Scientist: The site on this Natronorubrum PD(D/E)XK endonuclease domain-containing protein combines an exposed strand edge, greasy side chains and scattered charges. How does a 66-residue minibinder satisfy backbone hydrogen bonds, cover nonpolar surface and accommodate those charges all at once?

The target is: MLDRTTCYENLEEPQKRGHATEAIIQSAFVLRDVPVLVPTYGTDAYDLVVEVGGQFHRLECKTAYRSGAGTVAFETVSNHHRRDDYGGCGYNGRAAYFAVYDPVNDNRYLIPVSEGTGERMELRFRETAADGTPTIDRAEEYLLDDRLEDLRRS

The starting binder is: SEWELIRRAIEFLAELDPDEERFRGRVVFLRDDGSLVQTEVEAEPDPDTGGPRIISMRVRVYPRAR

In silico complex, binder last:
């Protein structure tokens, strides 16, 4: 089986990795019968929009990377240019969720932005004896299929 | 309906950046028969209503592969 981590490592330019992750996330939602809105240019605060439960949700797409023996992480700092220095009027805010592709485990997560505090969020996918500091967030709690079901019910 | 989805999508995108003179994007979804629909849309603010007015719309339908 081709190792997805190795494939992403072969994409040397960060822009190519970002585009690959966005394509994977778009495909993941479409395959789950979720419409996707893809702006062509000029989005300052989000990468994609999805329609779930009759409501639109703004997404910021992220690629996870291995951060420990049983953990992956992703950056929670926005990689979009913000318009908060430009008048303030008309700025309508940010993504509501991180949509994360984890090539280490081939998992997709949907994580409320409010839960991704700081500059980095770490997710534990396996308990290990080698880790000295427990990670309190578990990857299994953010799996896309489960979180989509929650959105459909809300 | 597919038209209601596209209309709501355009309205949502237009409201996100009301200072933007024009927006362009795609609405992507599956039909019940498994075909993929991609709708490329370009719109601008309607000077009479302030809501979005469609400048162009191109629909492409990709049948389910067999």
């Amino acid at each position: 089986m081709l190792d997805r981590t190795t494939c992403y490592e072969n994409l040397e330019e960060p822009q190519k990795r970002g585009h690959a992750t966005e394509a994977i996330i778009q495909s993941a939602f479409v395959l789950r019968d979720v419409p996707v809105l893809v702006p062509t240019y000029g989005t300052d605060a989000y990468d994609l929009v999805v329609e779930v439960g009759g409501q639109f949700h703004r997404l910021e797409c992220k690629t996870a990377y291995r951060s420990g023996a049983g953990t992956v992480a992703f950056e929670t700092v926005s990689n979009h240019h913000r318009r908060d220095d430009y008048g303030g009027c008309g700025y309508n805010g940010r993504a509501a969720y991180f949509a994360v592709y984890d090539p280490v485990n081939d998992n997709r997560y949907l994580i409320p932005v409010s839960e991704g505090t700081g500059e980095r969020m770490e997710l534990r996918f396996r308990e290990t004896a080698a880790d000295g500091t427990p990670t309190i967030d578990r990857a299994e709690e953010y799996l896309l299929d489960d979180r989509l079901e929650d959105l459909r019910r809300s | 309906s597919e038209w209601e989805l596209i209309r709501r999508a355009i309205e949502f995108l237009a409201e996100l950046d009301p200072d933007e003179e024009r927006f362009r994007g795609r609405v992507v979804f599956l039909r019940d028969d498994g075909s993929l629909v991609q709708t490329e849309v370009e719109a601008e603010p309607d000077p009479d209503t302030g809501g979005p007015r469609i400048i162009s719309m191109r629909v492409r339908v990709y049948p389910r592969a067999r």

Colleague: In the starting model, the binder's first strand pairs with the target's V36, V38 and T40, while its first helix lies across the target's P35, L37 and F56. Every structure and binding effect here is computed rather than measured.

Scientist: The binder's A9, in the helix, touches the target's L37 and F56, while its E15 has no steady contact. Does A9L+E15N improve or worsen predicted binding?

Colleague: It worsens it greatly. Neither new residue holds a contact, the binder shifts, and its R8 loses a hydrogen bond to the target's G54. Leucine may be too large here, though this variant cannot separate the swaps.

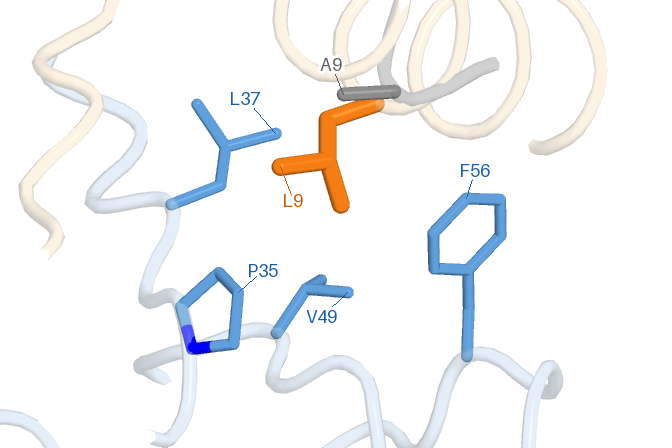
A9L beside the target's P35, L37, V49 and F56, with the old side chain gray, the new one orange and target residues blue. Here and below, any dashes link polar atoms that lie close in one sampled model; some don't hold up in repeat predictions, and the text doesn't count them.

Scientist: The helix's R8 forms a salt bridge with the target's E51, hydrogen-bonds to the G54 backbone and leans on F56. The binder's loop residue P18 has no steady contact. Is R8Y+P18A bad news for predicted binding?

Colleague: Yes, very bad news. Y8 keeps only F56, and A18 makes no contact. Losing arginine's charge and hydrogen bond is the likely cause, although the proline swap could contribute.

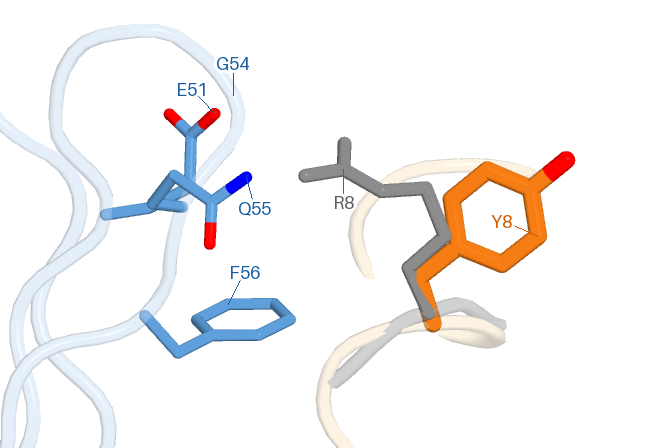
R8Y with the target's E51, G54, Q55 and F56.

Scientist: On the binder's strand, L30 rests against the target's V30. Does L30A make the association less stable?

Colleague: Yes, it is predicted to be less stable. Alanine only grazes the target's V30 and D33, so it is probably too short to cover that nonpolar spot.

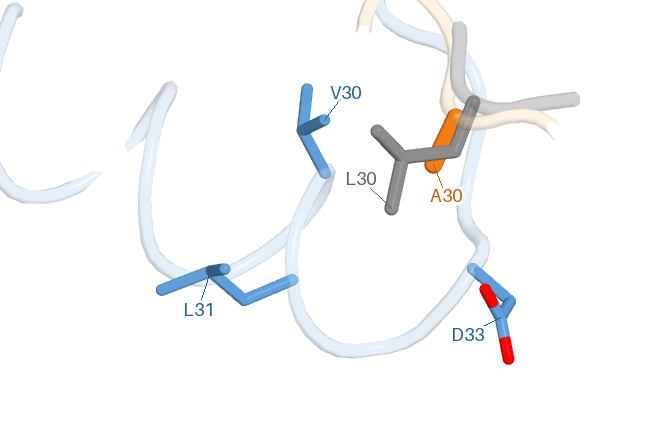
L30A with the target's V30, L31 and D33.

Scientist: The strand's R24 and V28 make backbone hydrogen bonds to the target's T40 and V36, respectively. Will the target be bound less tightly after R24E+V28Y?

Colleague: No, about equally tightly in the prediction. The backbone bonds persist, E24 adds contact with the target's T40 and a hydrogen bond to Y41, and Y28 reaches V38, which the binder's R26 side chain stops touching. Gains and losses may cancel, so the starting design remains the running best.

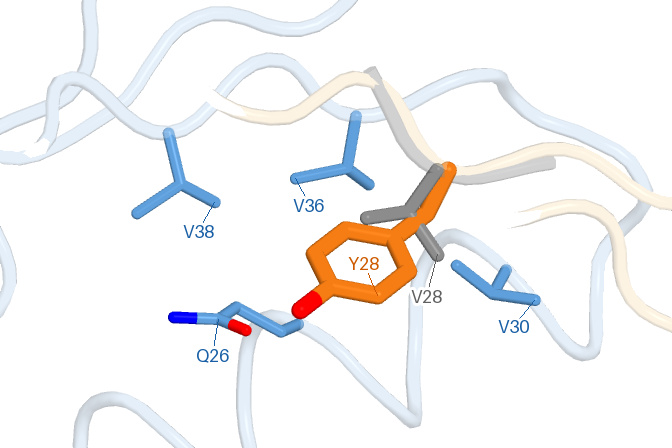
V28Y with the target's Q26, V30, V36 and V38.

Scientist: Back to the binder's A9, against the target's L37 and F56. Which direction does binding move with A9L alone?

Colleague: Sharply downward, as modelled. The binder adopts a different pose, with L9 against the target's A23. This swap is damaging by itself, probably because leucine cannot fit between the helix and its original site.

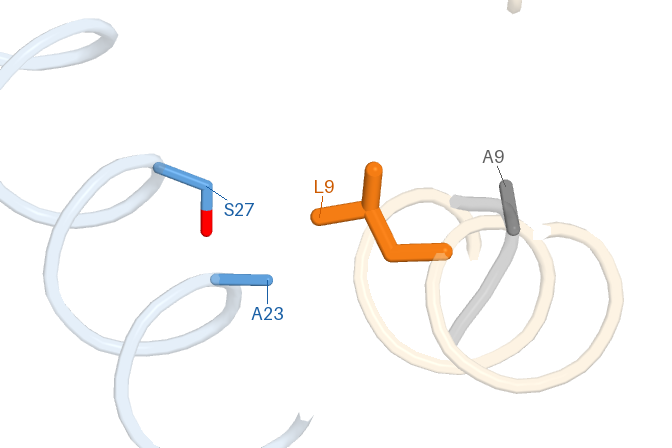
A9L with the target's A23 and S27, the old binder laid onto the new pose.

Scientist: The binder's P18 has no steady partner, and its V28 pairs with the target's V36 backbone. Would P18Y+V28W disrupt binding?

Colleague: Yes, predicted binding weakens. Y18 finds no partner and W28 merely keeps the backbone bond. The contacts don't explain the decline, and either swap could be responsible.

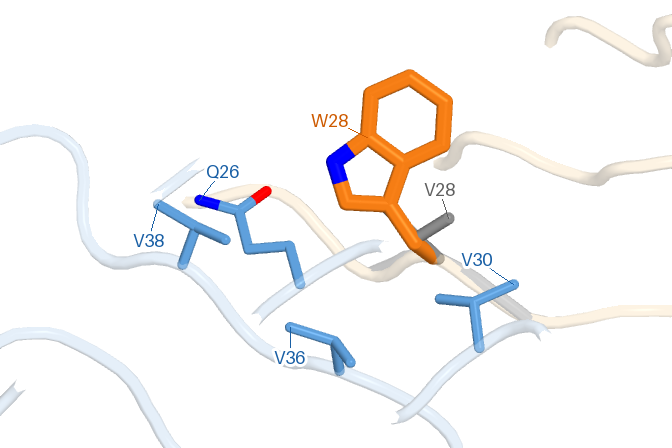
V28W with the target's Q26, V30, V36 and V38.

Scientist: The helix's L5 touches the target's P35 and E51. Does L5M improve or worsen binding?

Colleague: Neither; the prediction looks neutral. Methionine keeps P35 but not E51, and the binder's F12 and L16 lose touch with the target's R58. Those losses apparently cost little in this setting. The swap is not kept.

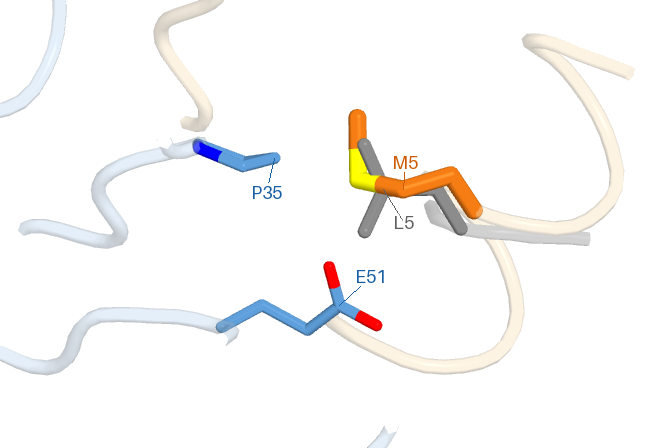
L5M with the target's P35 and E51.

Scientist: The binder's V28 meets the target's V36 through its backbone, and the terminal R66 has no steady contact. Is V28T+R66Q bad news for binding?

Colleague: No, the prediction is good news, and this becomes the running best. T28 keeps the backbone bond and adds contact with the target's V30, although the binder's R26 and V27 loosen their side-chain contacts with V38 and L37. Threonine's branched shape suits strands and may fit well here. Q66 makes no contact but changes the net charge, so neither swap gets sole credit.

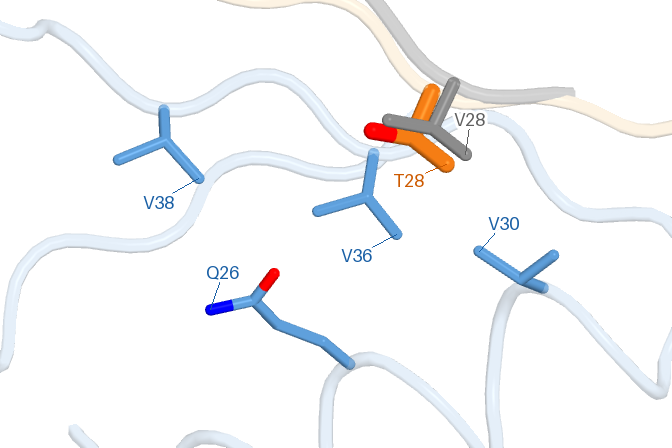
V28T with the target's Q26, V30, V36 and V38.

Scientist: The binder's R26 now holds the target's V38 only through its backbone. Does R26M make the association less stable?

Colleague: No, computed stability is about the same. Methionine keeps that bond and adds nothing, suggesting that the charge is dispensable. R26 stays in the running best.

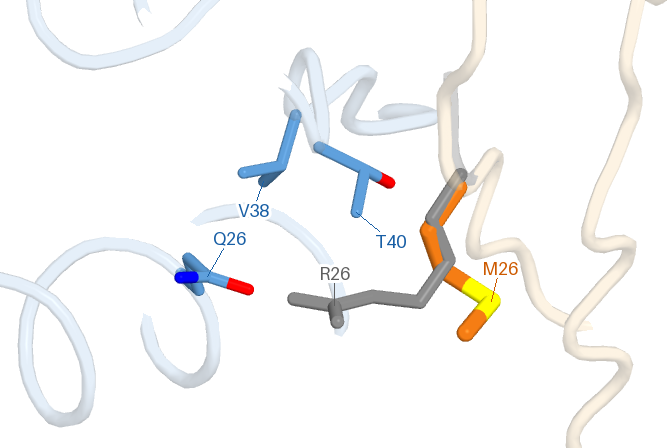
R26M with the target's Q26, V38 and T40.

Scientist: The binder's V27 just brushes the target's V36 and L37, while its T28 touches the target's V30 and pairs with V36. Will the target be bound less tightly after V27Y+T28W?

Colleague: Yes, far less tightly in the prediction. Y27 gains contact with L37, but W28 loses V30 and retains only the backbone bond. Both variants containing W28 fare poorly, though each has another swap, and the earlier one containing Y28 holds level, so bulk alone is an incomplete explanation.

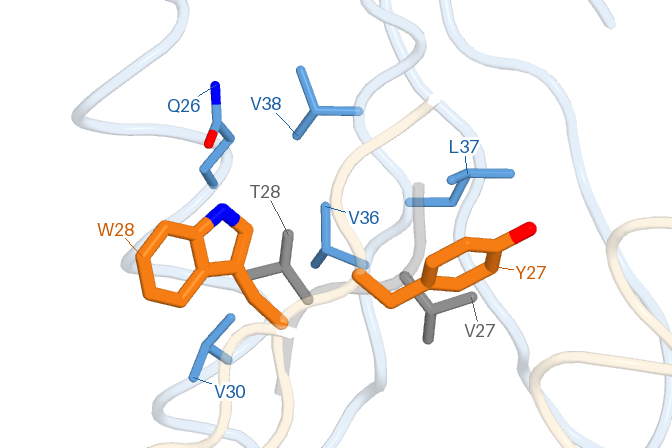
V27Y+T28W with the target's Q26, V30, V36, L37 and V38.

Scientist: In the running best's helix, L5 touches the target's P35, E51 and F56, and L16 touches R58. Which direction does binding move with L5A+L16Y?

Colleague: The prediction moves steeply downward. Neither new residue holds a contact, and the binder's R8 loses its bond to the target's G54. Alanine is probably too short and tyrosine may fit badly, loosening both ends of the helix, but their shares cannot be separated.

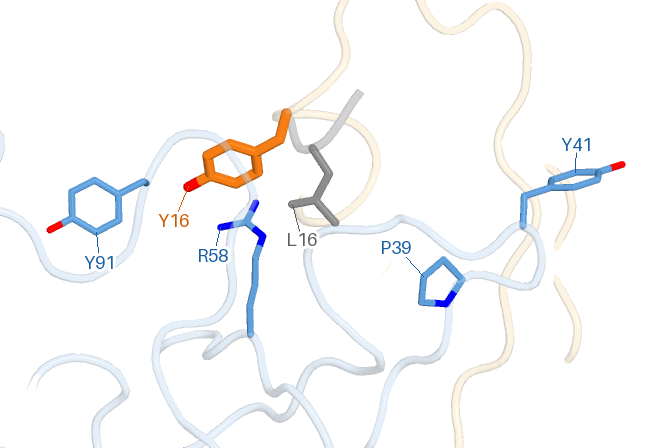
L16Y with the target's P39, Y41, R58 and Y91.

Scientist: Take the binder's L16 again, lying against the target's R58. Would L16S disrupt binding?

Colleague: No, it enhances predicted binding, and S16 joins the running best. Serine hydrogen-bonds to R58 and touches the target's Y46. A small hydroxyl-bearing side chain plausibly suits this charged neighbor better than a greasy one.

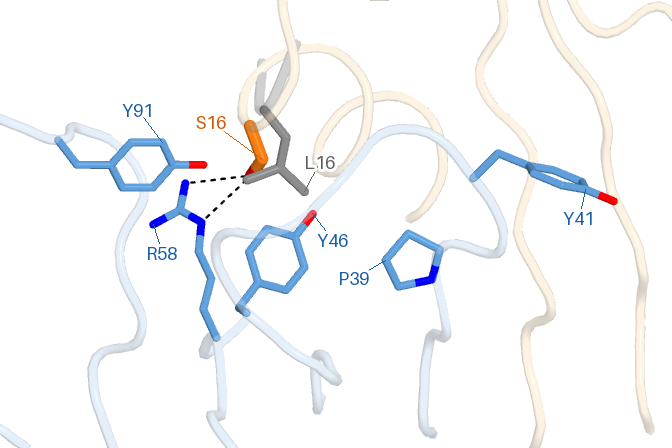
L16S with the target's P39, Y41, Y46, R58 and Y91.

Scientist: In this new background, the binder's L5 still touches the target's P35, E51 and F56. Does L5M now improve or worsen binding?

Colleague: It worsens predicted binding. Methionine again touches only P35. Its earlier neutral result comes from a design where leucine has no steady F56 contact, so there may simply be more to lose now.

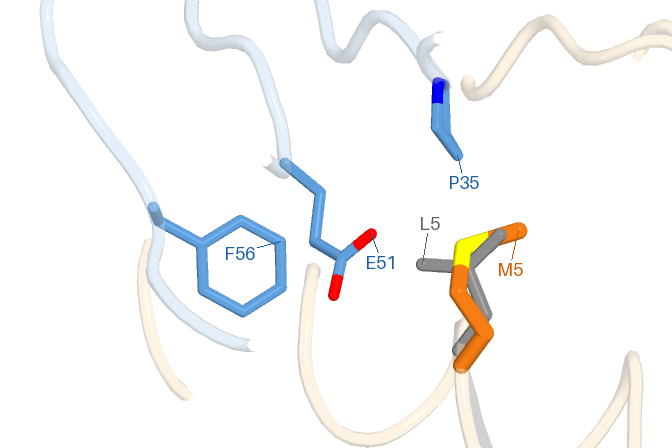
L5M with the target's P35, E51 and F56.

Scientist: The binder's A9 still sits against the target's L37 and F56. Is A9V bad news for binding?

Colleague: No, it is predicted to be neither good nor bad. Valine keeps both contacts, while close packing against the target's E51 passes from the binder's L5 to R8. There seems to be room for valine, though not for the longer leucine. A9 stays.

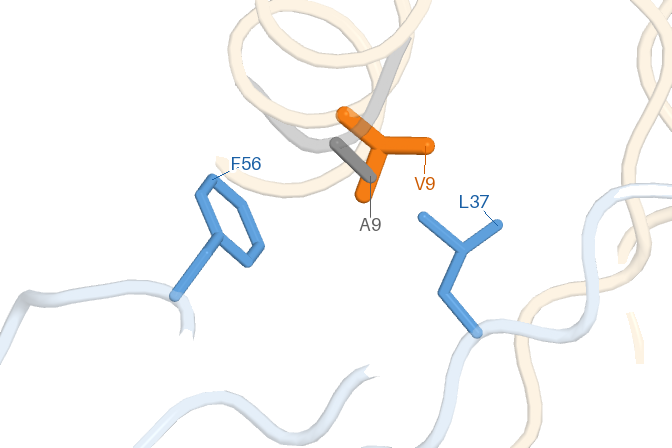
A9V with the target's L37 and F56.

Scientist: The binder's L30 covers the target's V30. Does L30D make the association less stable?

Colleague: Yes, much less stable in the model. Aspartate gives up that contact and sits near the target's D33, where the negative charges probably repel. A new backbone hydrogen bond from the binder's S16 to the target's R94 does not make up for it.

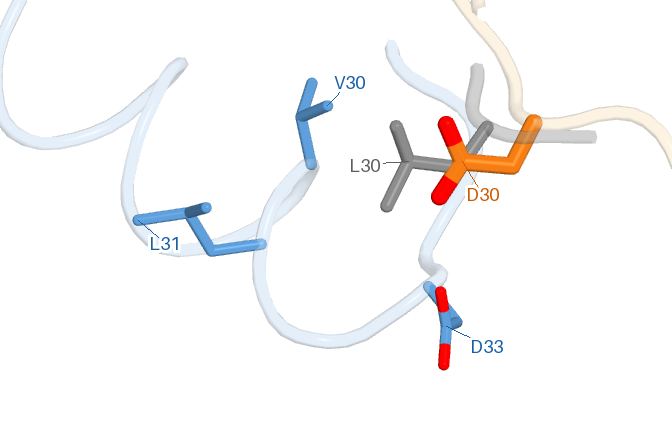
L30D with the target's V30, L31 and D33.

Scientist: With that same leucine against the target's V30, will the target be bound less tightly after L30I?

Colleague: No, it is expected to be bound about equally tightly. Isoleucine preserves the contact, suggesting that nonpolar bulk matters more here than exact shape. The running best keeps L30.

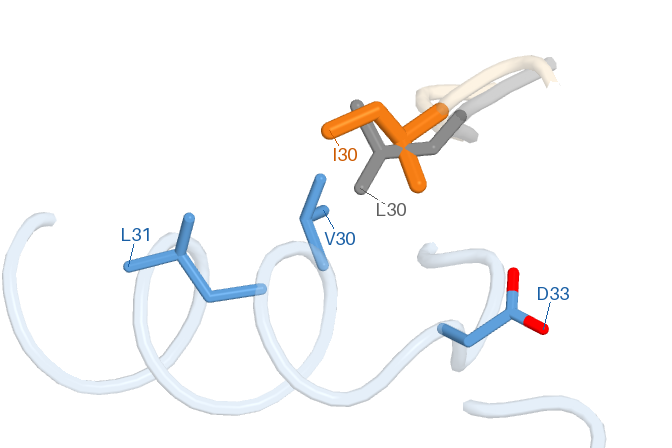
L30I with the target's V30, L31 and D33.

Scientist: The binder's R26 pairs with the backbone of the target's V38. Which direction does binding move with R26I?

Colleague: Upward, by prediction, and the swap is kept. Isoleucine retains the pairing and adds contact with the target's T40. Since methionine is neutral here, the likely advantage is isoleucine's strand-favoring, branched shape rather than the removal of charge.

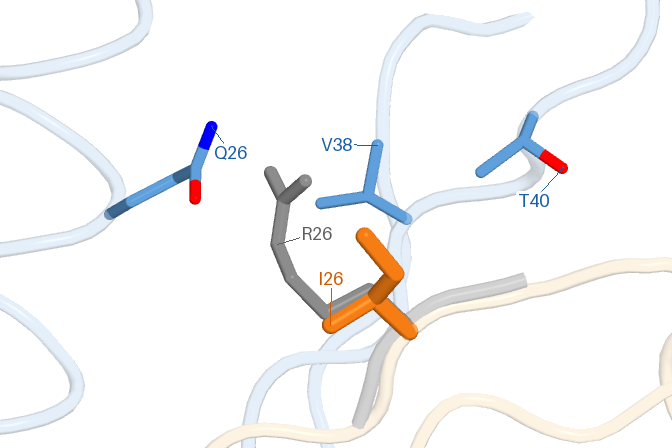
R26I with the target's Q26, V38 and T40.

Scientist: Which design comes out best overall?

Colleague: The one carrying L16S+R26I+V28T+R66Q. Its predicted binding is far better than the start's, and its interface is modelled with confidence. The binder's unchanged D17, E20 and F23 now also meet the target's Y41, with D17 hydrogen-bonding to both Y41 and Y46.

Its sequence is: SEWELIRRAIEFLAESDPDEERFRGIVTFLRDDGSLVQTEVEAEPDPDTGGPRIISMRVRVYPRAQ

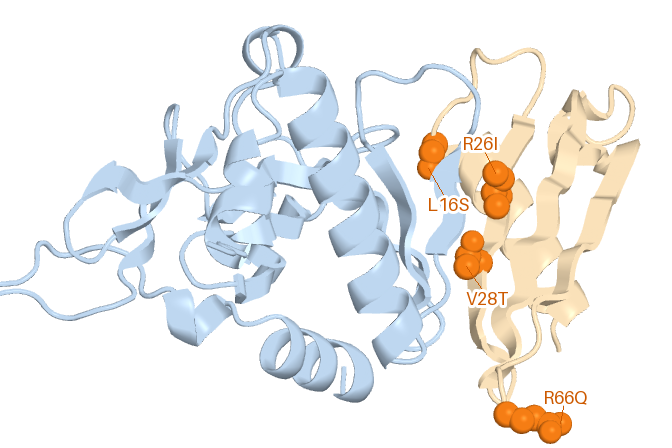
The whole final complex, with the target pale blue, the binder pale orange and side chains that differ from the start as orange spheres.

Scientist: So what does this target want from a binder?

Colleague: The predictions favor a strand whose positions 24, 26 and 28 pair with the target's T40, V38 and V36. Isoleucine suits 26, and threonine appears to suit 28, though it is only seen alongside R66Q. Binder position 30 wants leucine or isoleucine against the target's V30.

On the helix, they favor leucine at 5, arginine at 8 facing the target's E51 and G54, alanine or valine at 9 over L37 and F56, and serine at 16 beside R58. The binder's F12 and L13 complete the nonpolar face, but no variant tests them.

They argue against leucine at 9, methionine at 5 in the later background, and alanine or especially aspartate at 30, near the target's D33. Alanine at 5, tyrosine at 8, 16 or 27, and tryptophan at 28 also look risky, although that evidence comes only from paired swaps.